# Shaping an antibody against PurS

Our starting design is an antibody Fv directed at PurS, a subunit of phosphoribosylformylglycinamidine synthase, from the bacterial candidate phyla.

Target: MIKMRVYINSKQGIIDPAGKAIRLGLLNLGYNDTKQVNCGKIIDIEFNHDNAEKAKIETKDMCEKLLANPNMENYSFEIIEREAHI

Starting design: VH: EVQLVESGGGLVQPGGSLRLSCVASGLTSSRDLMSWVRQAPGKGLEWVSAISGRGDFTYYSDSVKGRFTISRDSSMNTLYLQMDSLRVEDTAVYFCARGDGSRNSVTFYNQWYFHYWGQGTLVTVSS VL: QSVVTQPPSVSAAPGQKVTISCSGGSFDVFKDDVSWYQQLPGTAPKLLIYDNNKRASGIPDRFSGSKSGTSATLDITGLQTGDEADYYCGTYDRKKDSLVFGGGTKLTVL

Computed backbone of the complex, before any changes:
């Protein structure tokens, strides 16, 4: 069993609408020194196997096809848990 | 101060094997890729192989896939390159390269650029 | 042969500006950010520019980079004789899951 953590963020120079909206809200609450807010996603995926190379290939394919917008977002991932006996 | 020191280069016959080592000092707790990059005499840079900071993912150029194996020790201070079935075209200076661990980008992605480089170790494959 | 193309050489006089280009052969090769390296004779490469246009620590502002479409450039202004070196661009090839360097450009300062 492998648990993969996927990190997804906007590319450099791409507007992050959620971050922009949060910043406006923070300014309205009086946090006037807030310069920039950036939001991202963390997606944890459990695999029914213990093969790191297979998990790497599968996760990259998932990111390209579904988990990230390849024109707007970057992604990275890492194994955060690995168990050979479940 | 971060320093990278390669060793293990030498003269070997075609079909032979060598194991390169790269010892890092200056202690960085980094998830950056560690990489081998080679340069044949009078030629440009050619990327060879990389390993993820945790060691779980390995990457190889098509020219070395199946012949070379990248690895590192559990202390994260030594990077290895096992080179098998060596060919004359593998003759090059082999550099160890690494990131600086100072990444703060909110647009995080795989980082395929390197702040630190060793001075290289020469591998000569010749009869 | 590299799928990322650089001119083999460029030259200019001290104090002048030079531009070194880096062109991707395909959309997949040049989707990701470009880095630039300087290699002085007999030395290891040194990172100049990362993320297309960010200078590495200690790199003077007369070095600058940019990227547009399938092309990237390194600009060097106020040329000095110490800038005479080989220059490489590098980028991630998403299709091959690998790093690709350009063929390199030899800068001569005349």
């Amino acid at each position: 069993m492998i648990k993969m953590r996927v990190y997804i963020n906007s590319k450099q120079g791409i507007i992050d609408p959620a971050g922009k909206a949060i910043r406006l809200g923070l300014l309205n609450l009086g946090y006037n020194d807030t310069k920039q807010v950036n939001c991202g996603k963390i997606i944890d995926i459990e695999f029914n196997h213990d093969n790191a190379e297979k998990a790497k290939i599968e996760t990259k394919d998932m990111c390209e096809k579904l988990l990230a917008n390849p024109n707007m977002e970057n992604y990275s991932f890492e194994i955060i848990e690995r168990e050979a006996h479940i | 101060e971060v320093q990278l020191v390669e060793s293990g280069g030498g003269l070997v016959q075609p079909g032979g094997s060598l194991r390169l080592s790269c010892v890092a000092s200056g202690l960085t707790s980094s998830r950056d890729l560690m990489s081998w990059v080679r340069q044949a005499p009078g030629k440009g840079l050619e990327w060879v192989s990389a390993i993820s900071g945790r060691g779980d993912f390995t990457y190889y150029s098509d020219s070395v896939k199946g012949r070379f194996t990248i690895s590192r020790d559990s202390s994260m201070n030594t990077l290895y390159l096992q080179m098998d079935s060596l060919r004359v075209e593998d003759t090059a200076v082999y550099f160890c390269a690494r990131g600086d661990g100072s990444r703060n980008s909110v647009t995080f992605y795989n980082q395929w650029y390197f702040h630190y480089w060793g001075q290289g170790t020469l591998v000569t494959v010749s009869s | 042969q590299s799928v990322v193309t650089q001119p083999p050489s460029v030259s200019a006089a001290p104090g002048q500006k030079v531009t070194i280009s880096c062109s991707g052969g395909s959309f997949d090769v040049f989707k990701d950010d470009v880095s630039w390296y300087q290699q002085l004779p007999g030395t290891a490469p040194k990172l100049l520019i990362y993320d297309n246009n960010k200078r590495a620590s200690g790199i003077p502002d007369r070095f600058s980079g940019s990227k547009s479409g399938t092309s990237a450039t390194l600009d060097i202004t106020g040329l000095q004789t110490g800038d005479e070196a080989d220059y490489y661009c590098g980028t991630y090839d998403r299709k091959k899951d690998s790093l690709v360097f350009g063929g390199g450009t030899k800068l001569t300062v005349l």

Every structure here is modelled, and every verdict on binding is a prediction drawn from those models, with nothing measured. Residues are numbered sequentially along each chain.

How does the antibody sit? VH Arg31 and Arg54 form salt bridges with Glu78 on a target strand. In CDR-H2, VH Phe57 rests against target Met4, Lys56, Phe77 and Ile79, while VH Tyr59 also leans on Lys56, which belongs to a helix. CDR-H3 meets target Ser76 through VH Phe108, and target Asn74 through VH Tyr109. Further along the helix, VL Asp97 pairs with target Lys60, and VL Arg94 with target Glu64.

Each round is compared with the parent sequence, the best design up to that point.

## Round 1: VH aspartate 56 to histidine, phenylalanine 57 to tyrosine and tyrosine 109 to aspartate

Are these mutations a predicted binding upgrade over the parent sequence?

Result: No, they are a predicted downgrade, and we drop them. The variant cannot be placed reliably, so its contacts are unknown. In the parent, VH Asp56 touches target Ile79 and VH Phe57 covers a largely hydrophobic patch. A hydroxyl there, or a charge replacing the VH Tyr109 ring, may be unwelcome, but we cannot separate the effects.

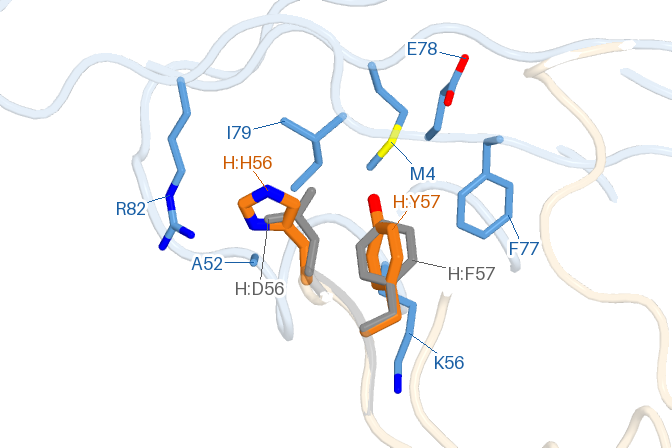
VH phenylalanine 57 to tyrosine and aspartate 56 to histidine, overlaid on the earlier pose near target Met4, Phe77 and Ile79, with old side chains gray, new ones orange and target residues blue. In every panel, a dashed line is a polar contact in that particular model; the discussion ignores those that don't recur across predictions.

## Round 2: VH tyrosine 109 to leucine, VL lysine 54 to serine and VL arginine 94 to tyrosine

Which tag would you give this variant: better, worse or tie?

Result: Worse, by prediction, so the parent stays. Again, no dependable pose emerges. VL Lys54 only grazes target Gln12 in the parent, whereas VL Arg94 has a salt bridge to target Glu64 that tyrosine cannot make. That loss is one possible cause.

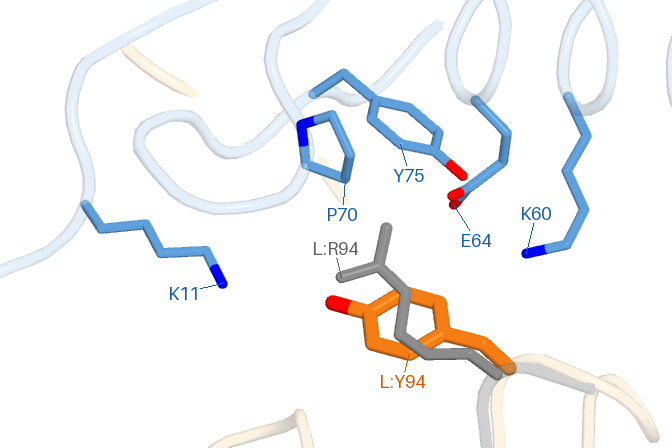
VL arginine 94 to tyrosine, overlaid on the earlier pose near target Lys11, Lys60 and Glu64.

## Round 3: VH arginine 54 to lysine, asparagine 104 to tyrosine and tyrosine 109 to leucine

Can you tell me whether predicted binding improves on the parent sequence?

Result: Yes, predicted binding improves, and all three mutations carry forward. VH Lys54 preserves the salt bridge to target Glu78 and the hydrogen bond to the Ile79 backbone. Where tyrosine touched target Asn74, VH Leu109 lies against Tyr75 and Phe77 and bonds backbone to backbone with Tyr75. VH Tyr104 has no settled contact, but VH Val106, Thr107 and Phe108 gain contacts with target Tyr7, Ser76 and Asn9, respectively.

CDR-H3 seems better seated along the strands. Still, the same leucine appears in round 2, so it does not guarantee a gain.

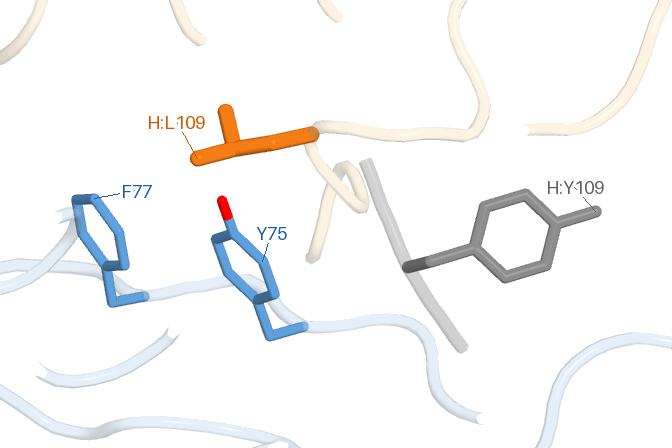
VH tyrosine 109 to leucine beside target Tyr75 and Phe77, with the old binder overlaid on the new pose.

## Round 4: VL aspartate 51 to threonine

Is this CDR-L2 variant predicted to bind more strongly than the parent sequence?

Result: No, it is predicted to be about equivalent, and we keep aspartate. Both side chains rest on Gln12 in a target loop, suggesting that this contact does not need a charge.

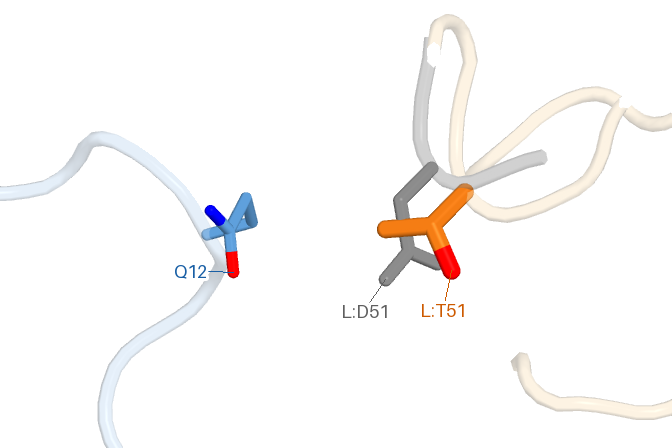
VL aspartate 51 to threonine beside target Gln12.

## Round 5: VH serine 105 to glycine, VH phenylalanine 108 to tryptophan and VL lysine 54 to glutamine

Would you expect a binding upgrade from this combination?

Result: Yes, it is a predicted upgrade and becomes the parent sequence. VH Trp108 covers the same target residues as phenylalanine: Tyr7, Asn9, Asn74, Tyr75 and Ser76. Its larger ring may fill that surface better. VH Gly105, like serine, makes no lasting contact, though it could let the loop bend differently. VL Gln54 still touches target Gln12 but lacks lysine's hydrogen bond.

Elsewhere, VH Tyr104 gains a hydrogen bond to target Asn9, and VH Arg31 one to target Tyr7. VL Arg94 escapes the like charge of target Lys11, although VL Lys31 loses its backbone bond to that residue and VH Leu109 stops packing against target Tyr75. No single mutation can claim the gain.

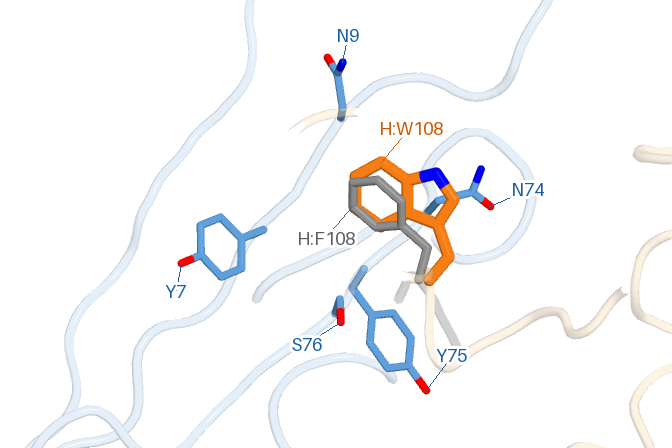
VH phenylalanine 108 to tryptophan among target Tyr7, Asn9, Asn74, Tyr75 and Ser76.

## Round 6: VH tyrosine 59 to histidine

Better, worse or tie: how would you tag this CDR-H2 mutation?

Result: Far worse in the prediction, so tyrosine stays. Its ring lies against target Lys56, which histidine hardly reaches. A broad aromatic face probably suits the long hydrocarbon stem and charged tip of lysine.

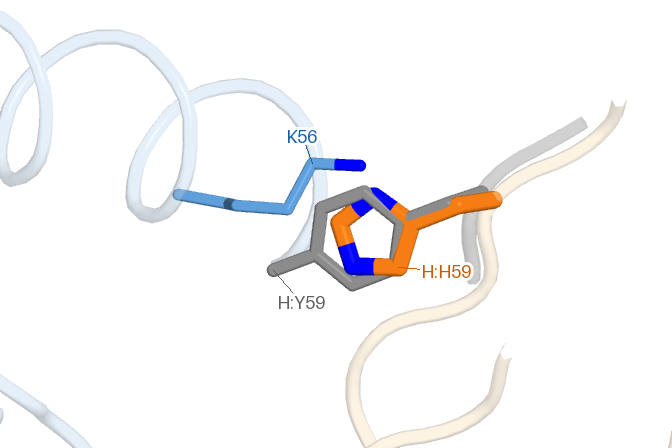
VH tyrosine 59 to histidine beside target Lys56.

## Round 7: VH tryptophan 108 to phenylalanine and glutamine 111 to arginine

Compared with the parent sequence, does this CDR-H3 pair improve modelled binding?

Result: No, modelled binding declines, and neither is kept. VH Phe108 reaches the same target residues with a smaller ring. VH Arg111 touches target Asn74 but lacks glutamine's hydrogen bond to it. Either change could be responsible.

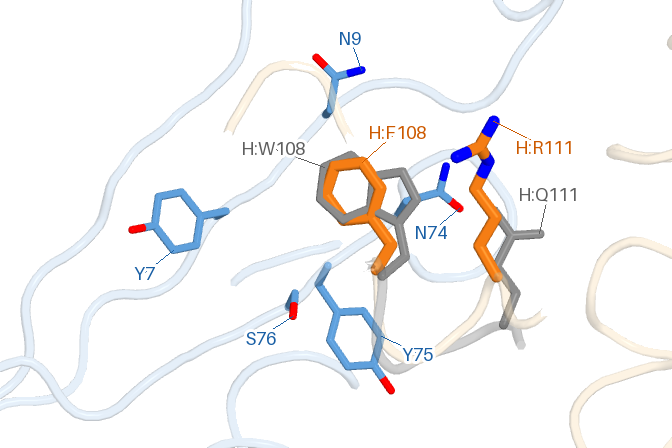
VH tryptophan 108 to phenylalanine and glutamine 111 to arginine near target Tyr7, Asn9 and Asn74.

## Round 8: VH tyrosine 59 to asparagine

Does asparagine make a stronger predicted binder than the parent sequence?

Result: No, it is predicted to be far weaker, and we discard it. The pose is too uncertain to read contacts from. Taken with histidine, however, this suggests that a smaller polar side chain cannot replace tyrosine against target Lys56.

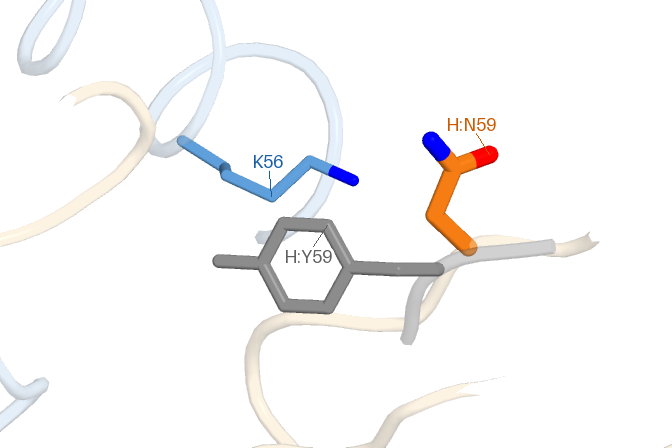
VH tyrosine 59 to asparagine, overlaid on the earlier pose beside target Lys56.

## Round 9: VH arginine 103 to histidine and VL tyrosine 92 to histidine

Are these histidines an upgrade in computed binding?

Result: Yes, they are a computed upgrade, and both join the parent sequence. VH Arg103 has no stable partner, whereas histidine nestles against target Asn9 and hydrogen bonds to it. VL Tyr92 only brushes target Lys60, and its replacement holds no consistent contact. The Asn9 interaction is a tempting explanation, but the mutations are not tested separately.

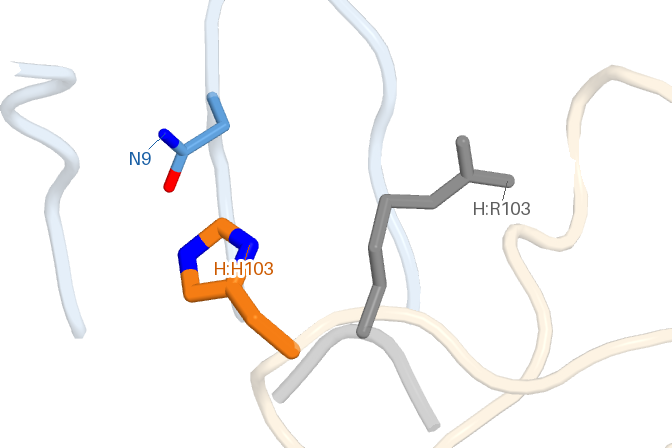
VH arginine 103 to histidine beside target Asn9.

## Round 10: VH tyrosine 59 to alanine, valine 106 to leucine and leucine 109 to glycine

Does this trio earn the tag better, worse or tie?

Result: Worse, as modelled, so the parent stands. VH Ala59 loses target Lys56, and VH Leu106 loses target Tyr7 and Ser76. VH Gly109 merely skims the strand, without the backbone bond to target Tyr75, and VH His103 lets go of target Asn9.

Meanwhile, VH Thr107 and Trp108 gain bonds to the target's Phe77 backbone, and the tryptophan reaches target Lys56. This apparent shift of the loop may explain why the decline is milder than with the other VH Tyr59 replacements.

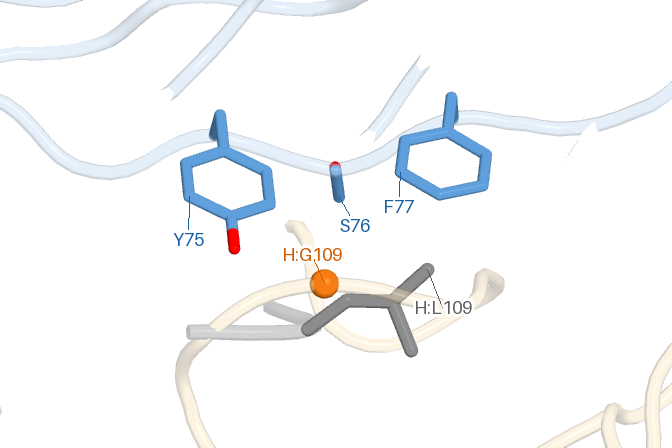
VH leucine 109 to glycine beside target Tyr75, Ser76 and Phe77.

## Round 11: VH tyrosine 104 to leucine

Would you say predicted binding improves with leucine here?

Result: No, predicted binding declines, and tyrosine remains. By now VH Tyr104 packs against target Tyr7, Asn9 and Ile42 and hydrogen bonds to Asn9. Leucine only grazes Asn9, and neighbouring VH His103 loses its packing there too. This partly polar patch seems to need more than hydrophobic bulk.

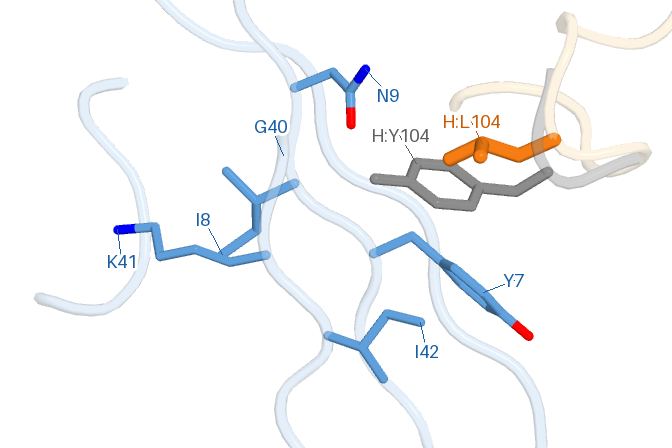
VH tyrosine 104 to leucine near target Tyr7, Asn9 and Ile42.

## Round 12: VH aspartate 56 to glutamate and tyrosine 104 to arginine

Should we expect a stronger binder than the parent sequence?

Result: No, the prediction is far weaker, and both are dropped. VH Glu56 keeps its contact with target Ile79 and adds a hydrogen bond to that backbone. VH Arg104, however, leaves the tyrosine's patch and just brushes target Asn38. VH His103 loses target Asn9, and VH Val106 loses target Ser76. The disturbance to CDR-H3 probably outweighs the added bond.

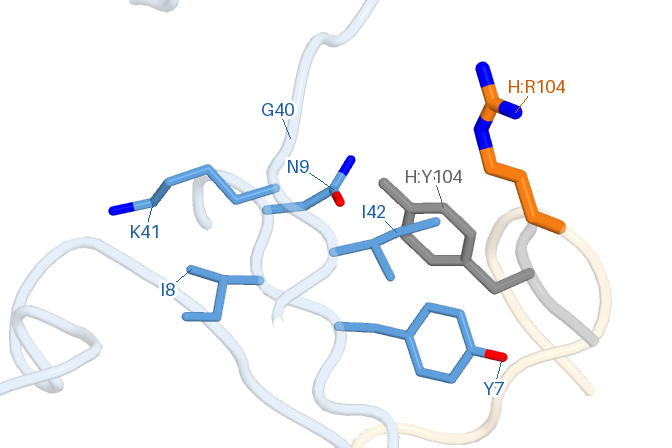
VH tyrosine 104 to arginine near target Tyr7, Asn9 and Ile42.

## Round 13: VH histidine 103 to lysine, tyrosine 104 to asparagine and tryptophan 108 to phenylalanine

Is this version of CDR-H3 a predicted binding upgrade?

Result: No, it is a large predicted downgrade, and we set it aside. VH Lys103 hydrogen bonds to target Gln12 instead of Asn9, which VH Asn104 scarcely reaches. VH Phe108 lacks tryptophan's contact with target Tyr7. Together, these changes appear to loosen the hold on that strand.

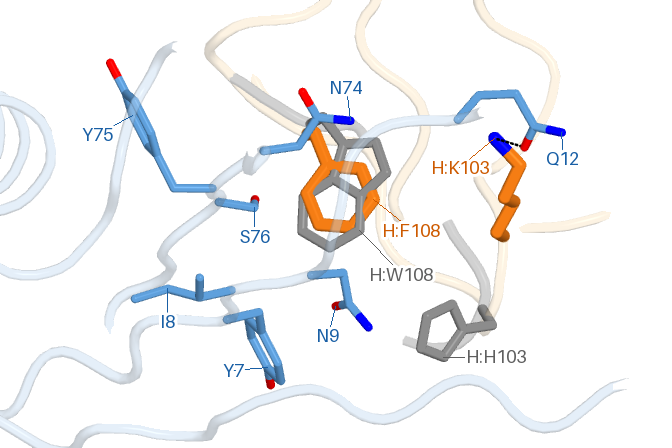
VH tryptophan 108 to phenylalanine and histidine 103 to lysine near target Tyr7, Asn9 and Gln12.

## Round 14: VH histidine 103 to glycine, tyrosine 104 to asparagine and tryptophan 108 to phenylalanine

What is your tag against the parent sequence: better, worse or tie?

Result: Far worse by prediction, so nothing carries forward. VH Gly103 has no side chain to offer target Asn9, VH Asn104 again barely meets it, and VH Phe108 misses target Tyr7 and Ser76. The similar outcome with lysine or glycine suggests that the shared loss of aromatic surface is what matters.

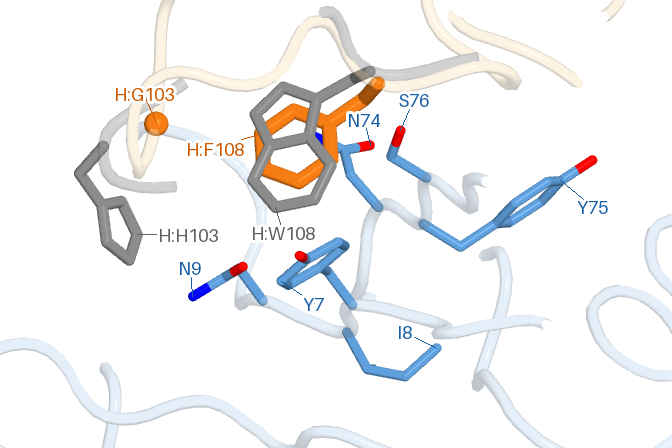
VH tryptophan 108 to phenylalanine and histidine 103 to glycine near target Tyr7, Asn9 and Ser76.

## Round 15: VH glutamine 111 to asparagine

Can you tell me whether the shorter amide improves modelled binding?

Result: Yes, modelled binding improves, and we keep it. Glutamine rests against target Asn74, while asparagine only brushes it. VL Asp51 regains contact with target Gln12, but VH His103 loses its hydrogen bond to target Asn9. These contacts do not readily explain the gain.

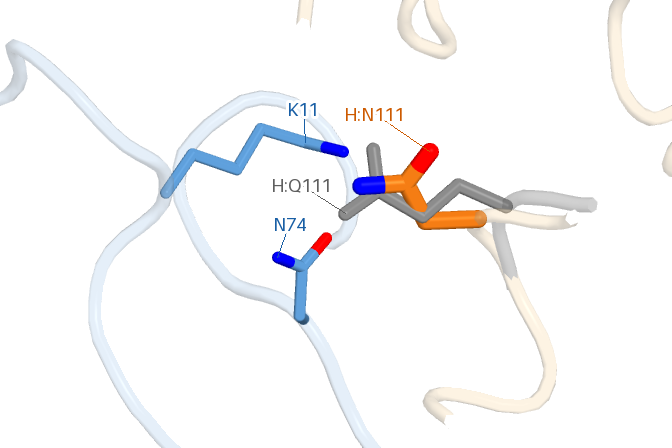
VH glutamine 111 to asparagine near target Lys11 and Asn74.

## What does PurS want from a binder?

The round 15 design is the best overall, with a confidently modelled interface and far better predicted binding than the start. It carries VH Lys54, His103, Tyr104, Gly105, Trp108, Leu109 and Asn111, with VL Gln54 and His92.

Final design: VH: EVQLVESGGGLVQPGGSLRLSCVASGLTSSRDLMSWVRQAPGKGLEWVSAISGKGDFTYYSDSVKGRFTISRDSSMNTLYLQMDSLRVEDTAVYFCARGDGSHYGVTWLNNWYFHYWGQGTLVTVSS VL: QSVVTQPPSVSAAPGQKVTISCSGGSFDVFKDDVSWYQQLPGTAPKLLIYDNNQRASGIPDRFSGSKSGTSATLDITGLQTGDEADYYCGTHDRKKDSLVFGGGTKLTVL

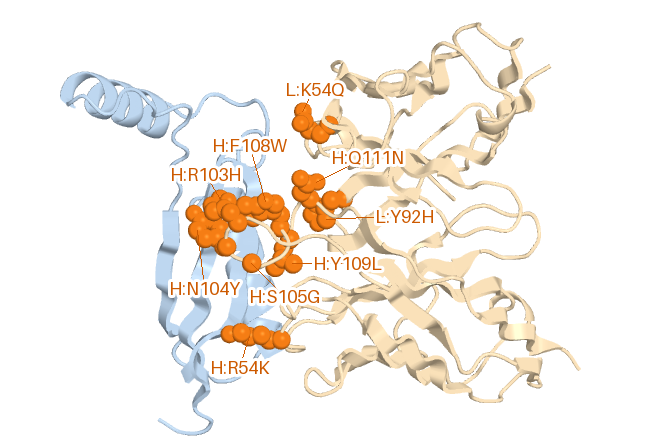
The final complex, with the target pale blue, the binder pale orange and side chains that differ from the start as orange spheres.

The predictions favor a CDR-H3 that lays broad aromatic rings across the target's strands. Tyrosine at VH 104 combines packing on target Tyr7 and Ile42 with a hydrogen bond to Asn9. Tryptophan at VH 108 spans the target's Tyr7 and Ser76 strands, and VH Leu109 lies against target Phe77 while bonding to the Tyr75 backbone, though neither is tested alone.

In CDR-H2, the predictions strongly favor tyrosine at VH 59 against target Lys56. The best design also retains hydrophobic VH Phe57 and positive side chains at VH 31 and 54 beside target Glu78. VL Arg94 and Asp97 hold the region around target Lys60, while VL 51 tolerates aspartate or threonine. At VH 111, asparagine is preferred to glutamine.

On this modelled evidence, avoid shrinking VH Tyr59 or replacing the VH Tyr104 ring, and do not count on a new hydrogen bond elsewhere to repay the lost packing.